Q: The target is the uncharacterized isomerase mll1393 from Mesorhizobium japonicum: MQTRNYLLYDVFTTERLAGNPLAVVLDCKGLDTIAMQAIAREFNLSETVFVLPPDNPKHKNRIRIFTPDYEMPFAGHPTVGSAIALAELAGESGAGIFVLEENIGPVRCAVSRHDGAAFAEFDLAKLPEPLQLEADPQAIGAALGLAPHEIGFENHRVAFWSAGVPYVTIPVANLEAAGRIRLDNQAWSELAPRKSEWAFASPYVYCRETVNHESAFHVRMIVPGTPSYEDPATGSAAAAFAGAIMHFDAPTDGISQLWIEQGLEMGRPSRIRLELTVQGGKLASARIGGHAVKVADGKLFI

The starting binder is a nanobody: ELQLVESGGGLVQAGGSLTVSCAASGFTFNRYAMGWSRQAPGKERELVAGISSGGSTYYADTVKGRFTISRDNAKNTLYLQMNSLKPEDTAMYYCARDSYSQYDYPRFDYWGQGTQVTVSG

Modelled complex:
Amino acid sequence: MQTRNYLLYDVFTTERLAGNPLAVVLDCKGLDTIAMQAIAREFNLSETVFVLPPDNPKHKNRIRIFTPDYEMPFAGHPTVGSAIALAELAGESGAGIFVLEENIGPVRCAVSRHDGAAFAEFDLAKLPEPLQLEADPQAIGAALGLAPHEIGFENHRVAFWSAGVPYVTIPVANLEAAGRIRLDNQAWSELAPRKSEWAFASPYVYCRETVNHESAFHVRMIVPGTPSYEDPATGSAAAAFAGAIMHFDAPTDGISQLWIEQGLEMGRPSRIRLELTVQGGKLASARIGGHAVKVADGKLFI
Amino acid sequence: ELQLVESGGGLVQAGGSLTVSCAASGFTFNRYAMGWSRQAPGKERELVAGISSGGSTYYADTVKGRFTISRDNAKNTLYLQMNSLKPEDTAMYYCARDSYSQYDYPRFDYWGQGTQVTVSG
Repeated sequence: MQTRNYLLYDVFTTERLAGNPLAVVLDCKGLDTIAMQAIAREFNLSETVFVLPPDNPKHKNRIRIFTPDYEMPFAGHPTVGSAIALAELAGESGAGIFVLEENIGPVRCAVSRHDGAAFAEFDLAKLPEPLQLEADPQAIGAALGLAPHEIGFENHRVAFWSAGVPYVTIPVANLEAAGRIRLDNQAWSELAPRKSEWAFASPYVYCRETVNHESAFHVRMIVPGTPSYEDPATGSAAAAFAGAIMHFDAPTDGISQLWIEQGLEMGRPSRIRLELTVQGGKLASARIGGHAVKVADGKLFI
Repeated sequence: ELQLVESGGGLVQAGGSLTVSCAASGFTFNRYAMGWSRQAPGKERELVAGISSGGSTYYADTVKGRFTISRDNAKNTLYLQMNSLKPEDTAMYYCARDSYSQYDYPRFDYWGQGTQVTVSG
């Protein structure tokens, strides 16, 4: 009988039982890919992380990231959660920078304390780019159960952005409108652009009105399906959304830090920090970051 | 109203060939990936073949080289040509449409009522 210790963290939150949950399985040398995939299926969380020794001894660790169904080369909340979990496990309470080796490549993580809680952030490997959207913006709003006048605010309009994974970014008038959305899956699939040969892009709904005074935007991300699934905190969508912010808000040169609240309607309040570095009116770099908090630990008997 | 109606099943001798087809209605056919699943008695349903809206294909290892999926977007029809049939291919064959997926691989959530294929011998 072999055992592995694991940690359970909630990511993009300072509060337990909120944010996006992550399982972190420790000391995974000697586990093969079939075993890792089976363990990820057992946890049945959005992702499970497997911690391995680094190939480069100057790096903190290698990590492998699995959904219940397949391995990912990189994912946002697993990177944030792993960085915090590994720093806390090592007893590191101060600011630090280290590298996590992921299948996409080395990921430089900054870990610190922010407002008395553990915080991590990493640089985006790919900056957001606009994609062509051929769908009628008003038909997109109707697929969410919203009237035409509820789509848009200020100069913000429906757009299609990607920083690796594309999302349809949909401005809505206010919190009341955001709270009423209901995705019509068939209507959505008839008008949405594809993100790949096998998948439609998901809607990412946002408004300027927020529940928390510290937030710049309130967002919802809904995966079409029967039933549909609302994600509590979506790092890849926040990365794509940086493109919409740059395009419509045009932040001045320098560094801007924005909190994006998500997951409130589905019952797992979450906060993602988006950092934008602007030079010459263009996005030079961006970071995704957030808090994470330990919820549980235990042993797997495998 | 979404409908997937399979036809062309039947009894065939081992080593023989059969084509099943699926008439689709109630949606814009060419926007969707389509596929075939099958369920043998006492077994779980399995994905057999898929074809994307752009024409890329997928086959399960158990049927590669023997089965060919195709689509006719003008007729809203999906086909599965099955050659070199084996008794293990005996199953109810279901036409499938993708509906909603974040994944970069074929995954189907809607099925028709199926057509029976029985391979004797």

How does it sit on the target?

A: All structures and outcomes here are computed predictions, not measurements. Numbering runs sequentially along each chain and follows no antibody scheme.

The nanobody mainly covers the target's residues 185–200 and 223–229. In CDR1, Thr28, Arg31 and Tyr32 hydrogen-bond around the target's helical Ser189 and Glu190. Binder Ala33, Ser52 and Pro106 surround target Trp198, while CDR3 also reaches target Asp69 and Tyr70.

Q: Binder Tyr103, in CDR3, rests against target Tyr70. Is the Tyr103→Met variant predicted to bind worse than the starting design?

A: No, it is about equivalent. Methionine touches both Asp69 and Tyr70 of the target, suggesting that this contact does not require an aromatic ring. The start remains the running best.

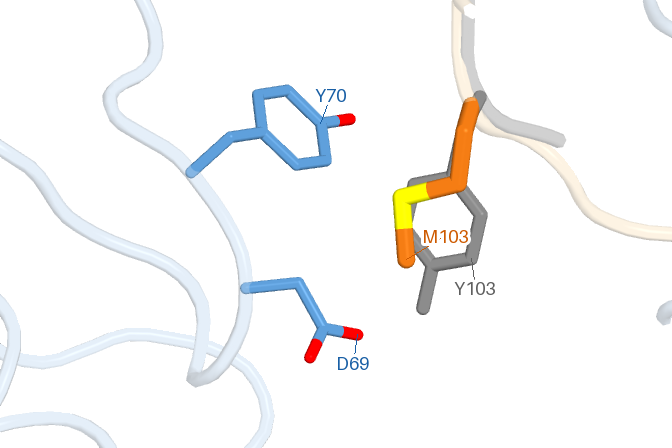
Tyr103→Met beside target Asp69 and Tyr70, with the old side chain gray, the new one orange and target residues blue. In every panel, a dashed line is a polar contact in that particular model; the discussion ignores those that don't recur across predictions.

Q: Binder Gln102 touches target Val223 and hydrogen-bonds through its backbone to target Lys195. Is Gln102→His expected to make a better binder?

A: No, the two are predicted to be on par. Histidine keeps the Val223 contact, while its backbone bond moves to target Tyr70. Elsewhere, binder Ser101 bonds to target Lys195, and binder Asp98 loses its salt bridge to target Arg194. Gains and losses may cancel, and the substitution is not kept.

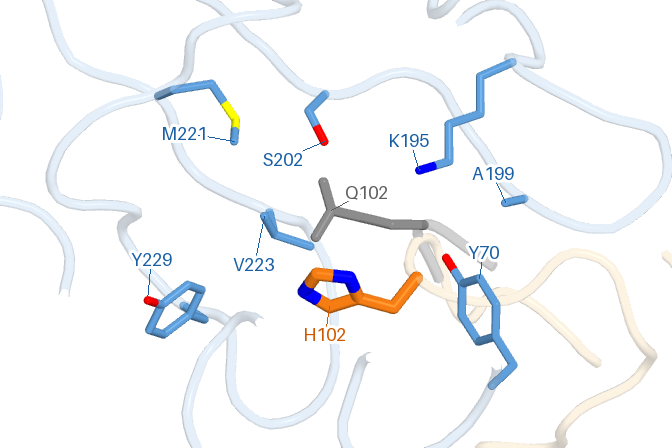
Gln102→His with nearby target residues, including Tyr70, Lys195 and Val223.

Q: In CDR2, Ser52 lies against target Trp198. Does Ser52→Phe reduce predicted binding?

A: Yes, it reduces it sharply. The variant cannot be placed reliably on the target, so its contacts are unknown. A phenyl ring may simply be too large for the space beside the tryptophan. Serine stays.

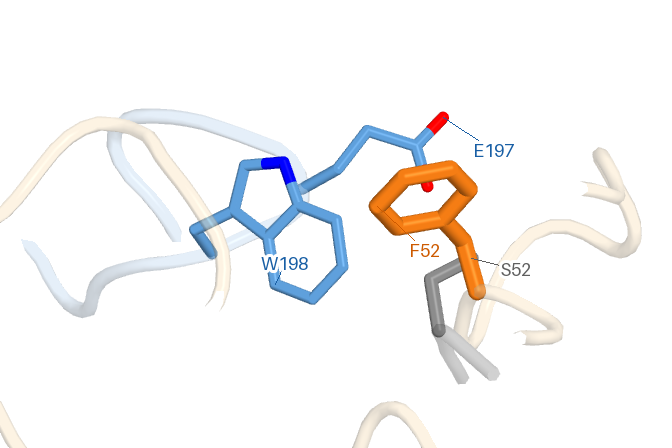
Ser52→Phe beside target Glu197 and Trp198.

Q: Binder Gln102 still contacts target Lys195 and Val223. Relative to the running best, is Gln102→Arg modelled as tighter or looser?

A: Tighter, and it becomes the running best. Arginine keeps both contacts and adds a salt bridge to target Asp231, while binder Tyr103 and Asp104 settle against target Thr67 and Ser196, respectively. Its combination of reach and positive charge probably helps.

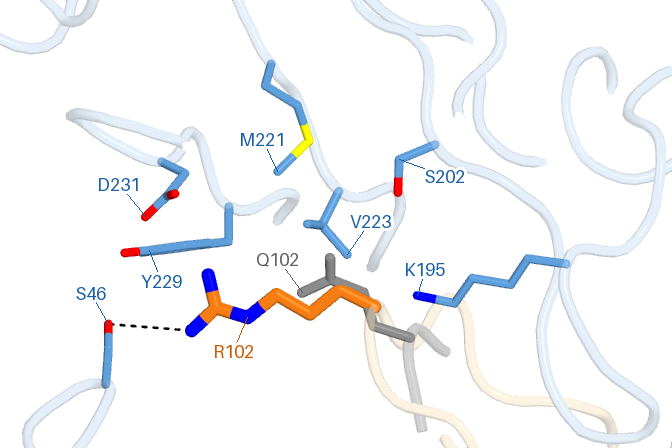
Gln102→Arg among target residues including Lys195, Val223 and Asp231.

Q: Binder Ser101 only grazes target Lys195, Ala199, Phe200 and Val223. Does Ser101→Asn leave predicted affinity intact?

A: No, predicted affinity drops steeply, and the variant is set aside. Asparagine presses against target Trp198, Ala199 and Phe200, but binder Tyr32 loses contact with Phe200, and binder Tyr58 with Trp198. The added bulk may disturb how the surrounding loops sit.

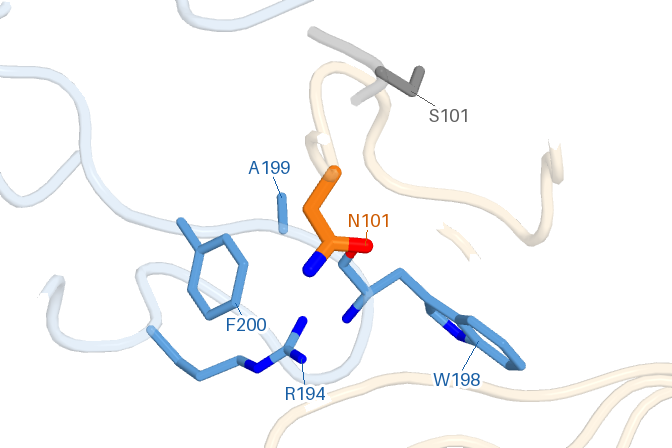
Ser101→Asn near target Trp198, Ala199 and Phe200, with the old binder laid onto the new pose.

Q: Binder Arg102 contacts target Lys195 and Val223 and pairs with target Asp231. Is the Arg102→Thr variant predicted to bind worse than the running best?

A: Yes, it is worse. Threonine retains the Lys195 and Val223 contacts, but the salt bridge disappears, as does the packing gained by binder Tyr103 and Asp104. A short, neutral side chain seems unable to stand in for arginine, which stays.

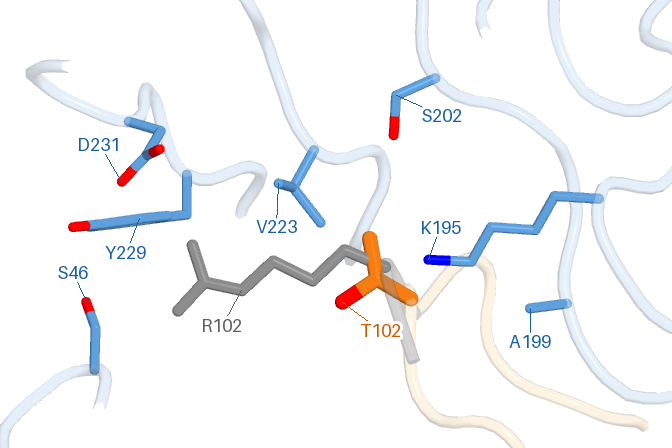
Arg102→Thr among target residues including Lys195, Val223 and Asp231.

Q: Back at binder Ser101, with its light touch around target Ala199 and Phe200, is Ser101→Leu expected to give a better binder?

A: No, the prediction is a far poorer one, so it is not kept. Leucine lies against target Trp198, Ala199 and Phe200 and forms a backbone-to-backbone hydrogen bond with Phe200. The pose shifts, however, and CDR1 loses hydrogen bonds to target Glu190. As with asparagine, making room for the side chain probably costs more than its contacts return.

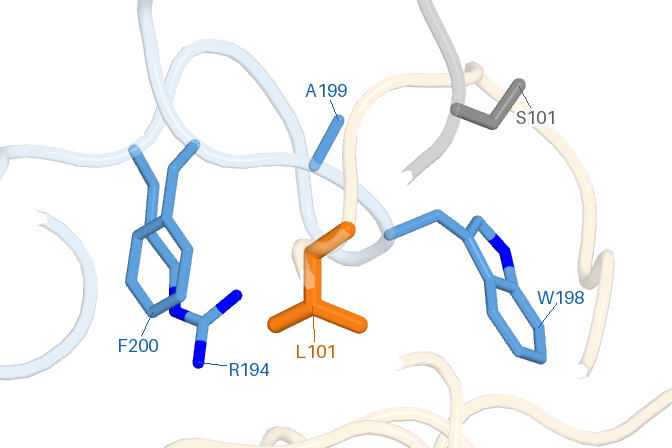
Ser101→Leu near target Trp198, Ala199 and Phe200, with the old binder superimposed on the new pose.

Q: Does Ser101→Gly, at that same lightly engaged serine, reduce predicted binding?

A: No, it increases it, and glycine joins Arg102 in the running best. Its backbone hydrogen-bonds to that of target Phe200, while binder Arg31 meets Phe200 and binder Ser53 bonds to target Arg194. Some CDR1 bonds to target Glu190 are lost. Leucine shows these same changes, so they cannot by themselves explain the gain. Plausibly, having no side chain lets the loop approach without crowding.

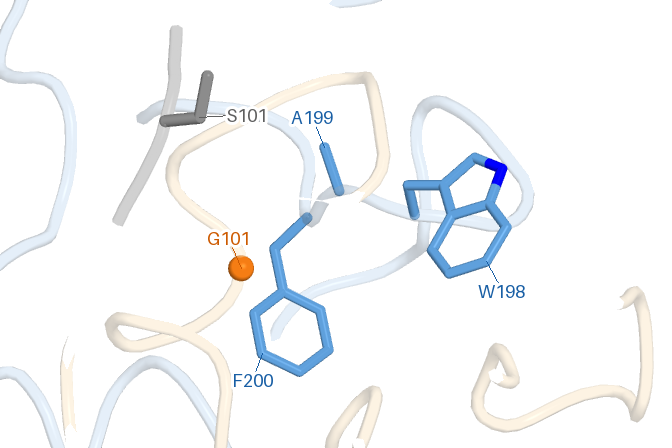
Ser101→Gly near target Trp198, Ala199 and Phe200, with the old binder overlaid on the new pose.

Q: Binder Ser99 just brushes target Pro224, Gly225 and Thr226. Does Ser99→His leave computed affinity intact?

A: No, computed affinity drops, so the running best stands. Histidine finds no stable contact with the target, and binder Tyr100 comes away from target Gln186, although binder Tyr32 regains its bond to target Glu190. The ring may fit poorly against this target loop.

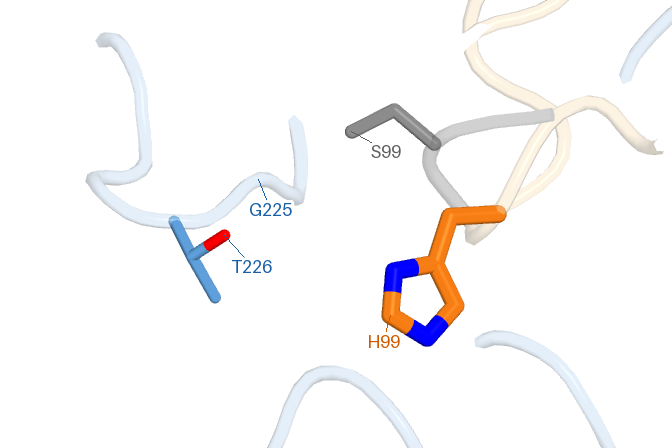
Ser99→His beside target Gly225 and Thr226.

Q: Binder Gly101 bonds backbone to backbone with target Phe200. Is the Gly101→Ile variant predicted to be tighter or looser than the running best?

A: Much looser, so glycine stays. No dependable pose emerges to show why, but a bulky side chain branching next to the backbone would fit the crowding suspected with asparagine and leucine.

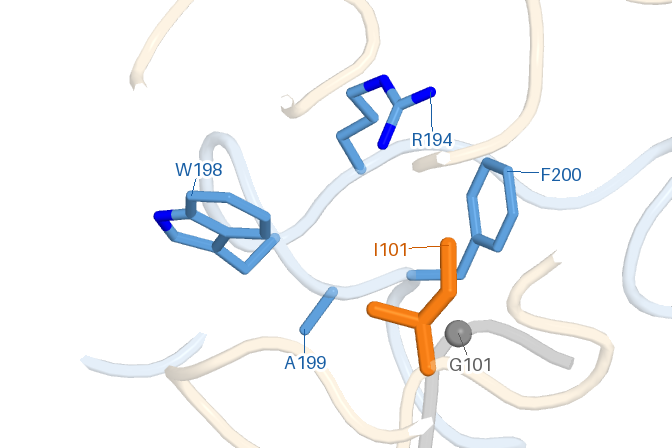
Gly101→Ile with target Arg194, Trp198, Ala199 and Phe200.

Q: Binder Ser99 still makes only glancing contact with target residues 224–226. Is the Ser99→Asn variant modelled as worse at binding?

A: No, it is better, and becomes the running best. Asparagine rests on target Gly225 and hydrogen-bonds to both the backbone and side chain of target Thr226. Binder Arg102 also gains a bond to the backbone of target Pro224. The compact amide appears to bridge a gap that serine is too short for and histidine is poorly shaped for.

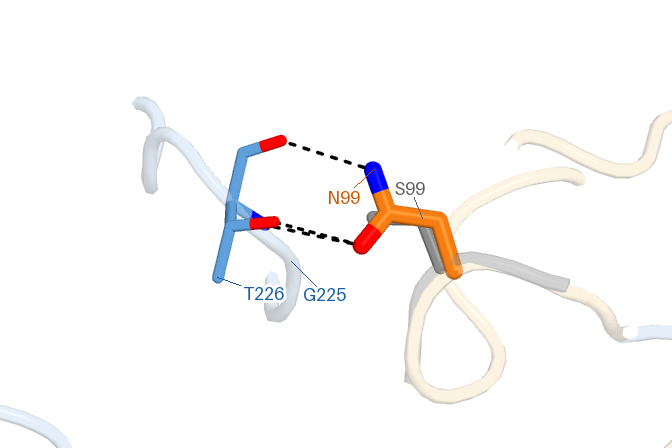
Ser99→Asn beside target Gly225 and Thr226.

Q: Binder Asp98 now has only marginal contact with target Trp198. Is the Asp98→Phe version predicted to be a better binder?

A: No, it is a much poorer one, and aspartate stays. Phenylalanine does lie against Trp198, but binder Asn99 loses its contact with target Gly225 and a hydrogen bond to target Thr226, while binder Tyr100 leaves target Asn185. The ring probably displaces the adjoining stretch of CDR3.

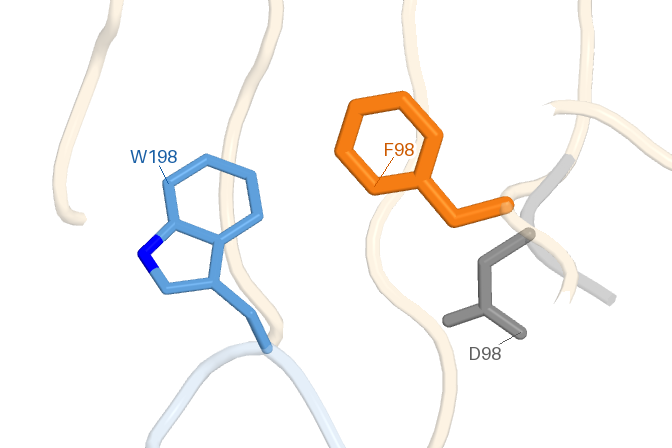
Asp98→Phe beside target Trp198.

Q: Binder Pro106 sits against target Trp198. Does Pro106→Tyr reduce expected binding?

A: Yes, it reduces it, so proline is retained. Tyrosine still touches Trp198, but binder Ser56 and Asn99 lose hydrogen bonds to target Glu197 and Thr226, respectively. Binder Arg31 and Arg107 also end up near like charges, target Arg194 and Arg41. Proline's compact, rigid ring may hold CDR3 in a shape that tyrosine cannot maintain.

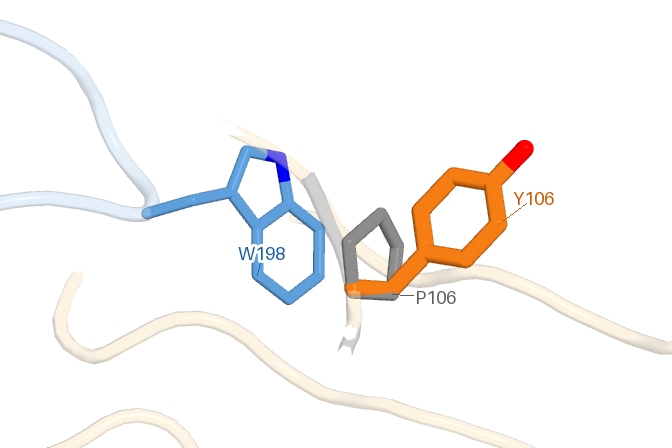
Pro106→Tyr beside target Trp198.

Q: In the running best, Arg102 lies along target Pro224 and Gly225 and hydrogen-bonds to the backbones of target Pro224 and Pro227. Does Arg102→Met leave predicted affinity intact?

A: No, predicted affinity falls, and arginine stays. Methionine touches target Val223, Pro224 and Gly225, but its side chain cannot donate hydrogen bonds. Binder Ser56 also loses its bond to target Glu197. Length alone seems insufficient: arginine's charged tip probably matters even here, where it meets target backbone instead of Asp231.

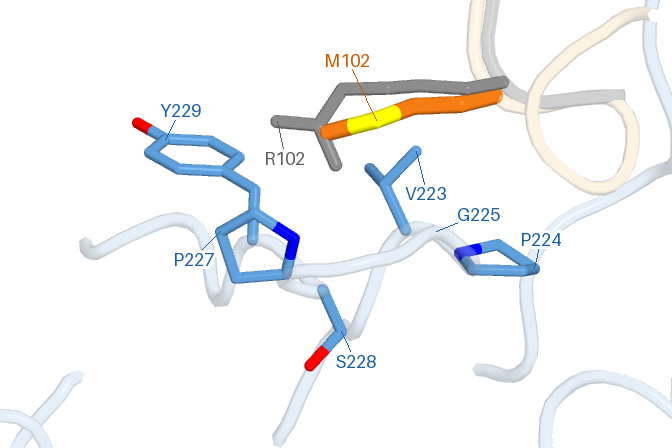
Arg102→Met among target residues including Val223, Pro224, Gly225 and Pro227.

Q: Which design comes out best overall?

A: The variant with Ser99→Asn + Ser101→Gly + Gln102→Arg, which is predicted to bind far better than the start and has a confidently modelled interface. Its sequence is: ELQLVESGGGLVQAGGSLTVSCAASGFTFNRYAMGWSRQAPGKERELVAGISSGGSTYYADTVKGRFTISRDNAKNTLYLQMNSLKPEDTAMYYCARDNYGRYDYPRFDYWGQGTQVTVSG

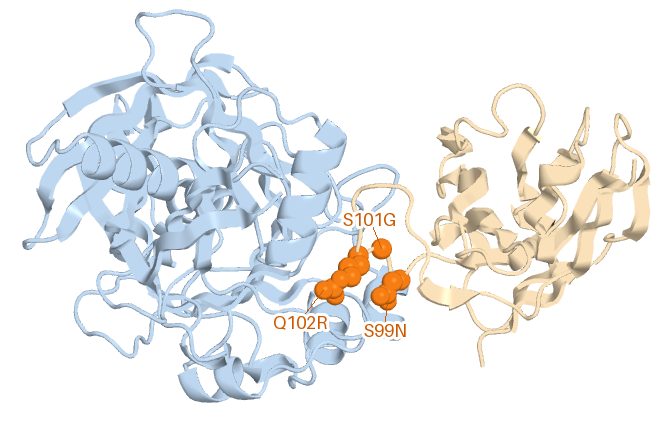
The whole final complex, with the target pale blue, the binder pale orange and the side chains that differ from the start as orange spheres.

Q: What does this target want from a binder?

A: The predictions favor a CDR3 that fits closely and hydrogen-bonds to the backbone of the target's loops. That means a compact amide at binder position 99 for target Thr226, glycine at 101 to approach target Phe200, and arginine's long, hydrogen-bonding side chain at 102 for target Pro224 and Pro227.

Around these, the binder's small Ala33, Ser52 and Pro106 cradle target Trp198, and binder Tyr100 lies between the target's helix and its Gly225 loop. CDR1 supplies polar contacts to target Ser189 and Glu190, and binder Arg107 pairs with target Asp69, though no variant tests those residues directly. Binder position 103 accepts either tyrosine or methionine.

The predictions disfavor aromatic rings at binder positions 52, 98, 99 and 106, side chains larger than serine at 101, and neutral replacements for Arg102. Extra local packing is a poor trade when it unseats the neighboring contacts.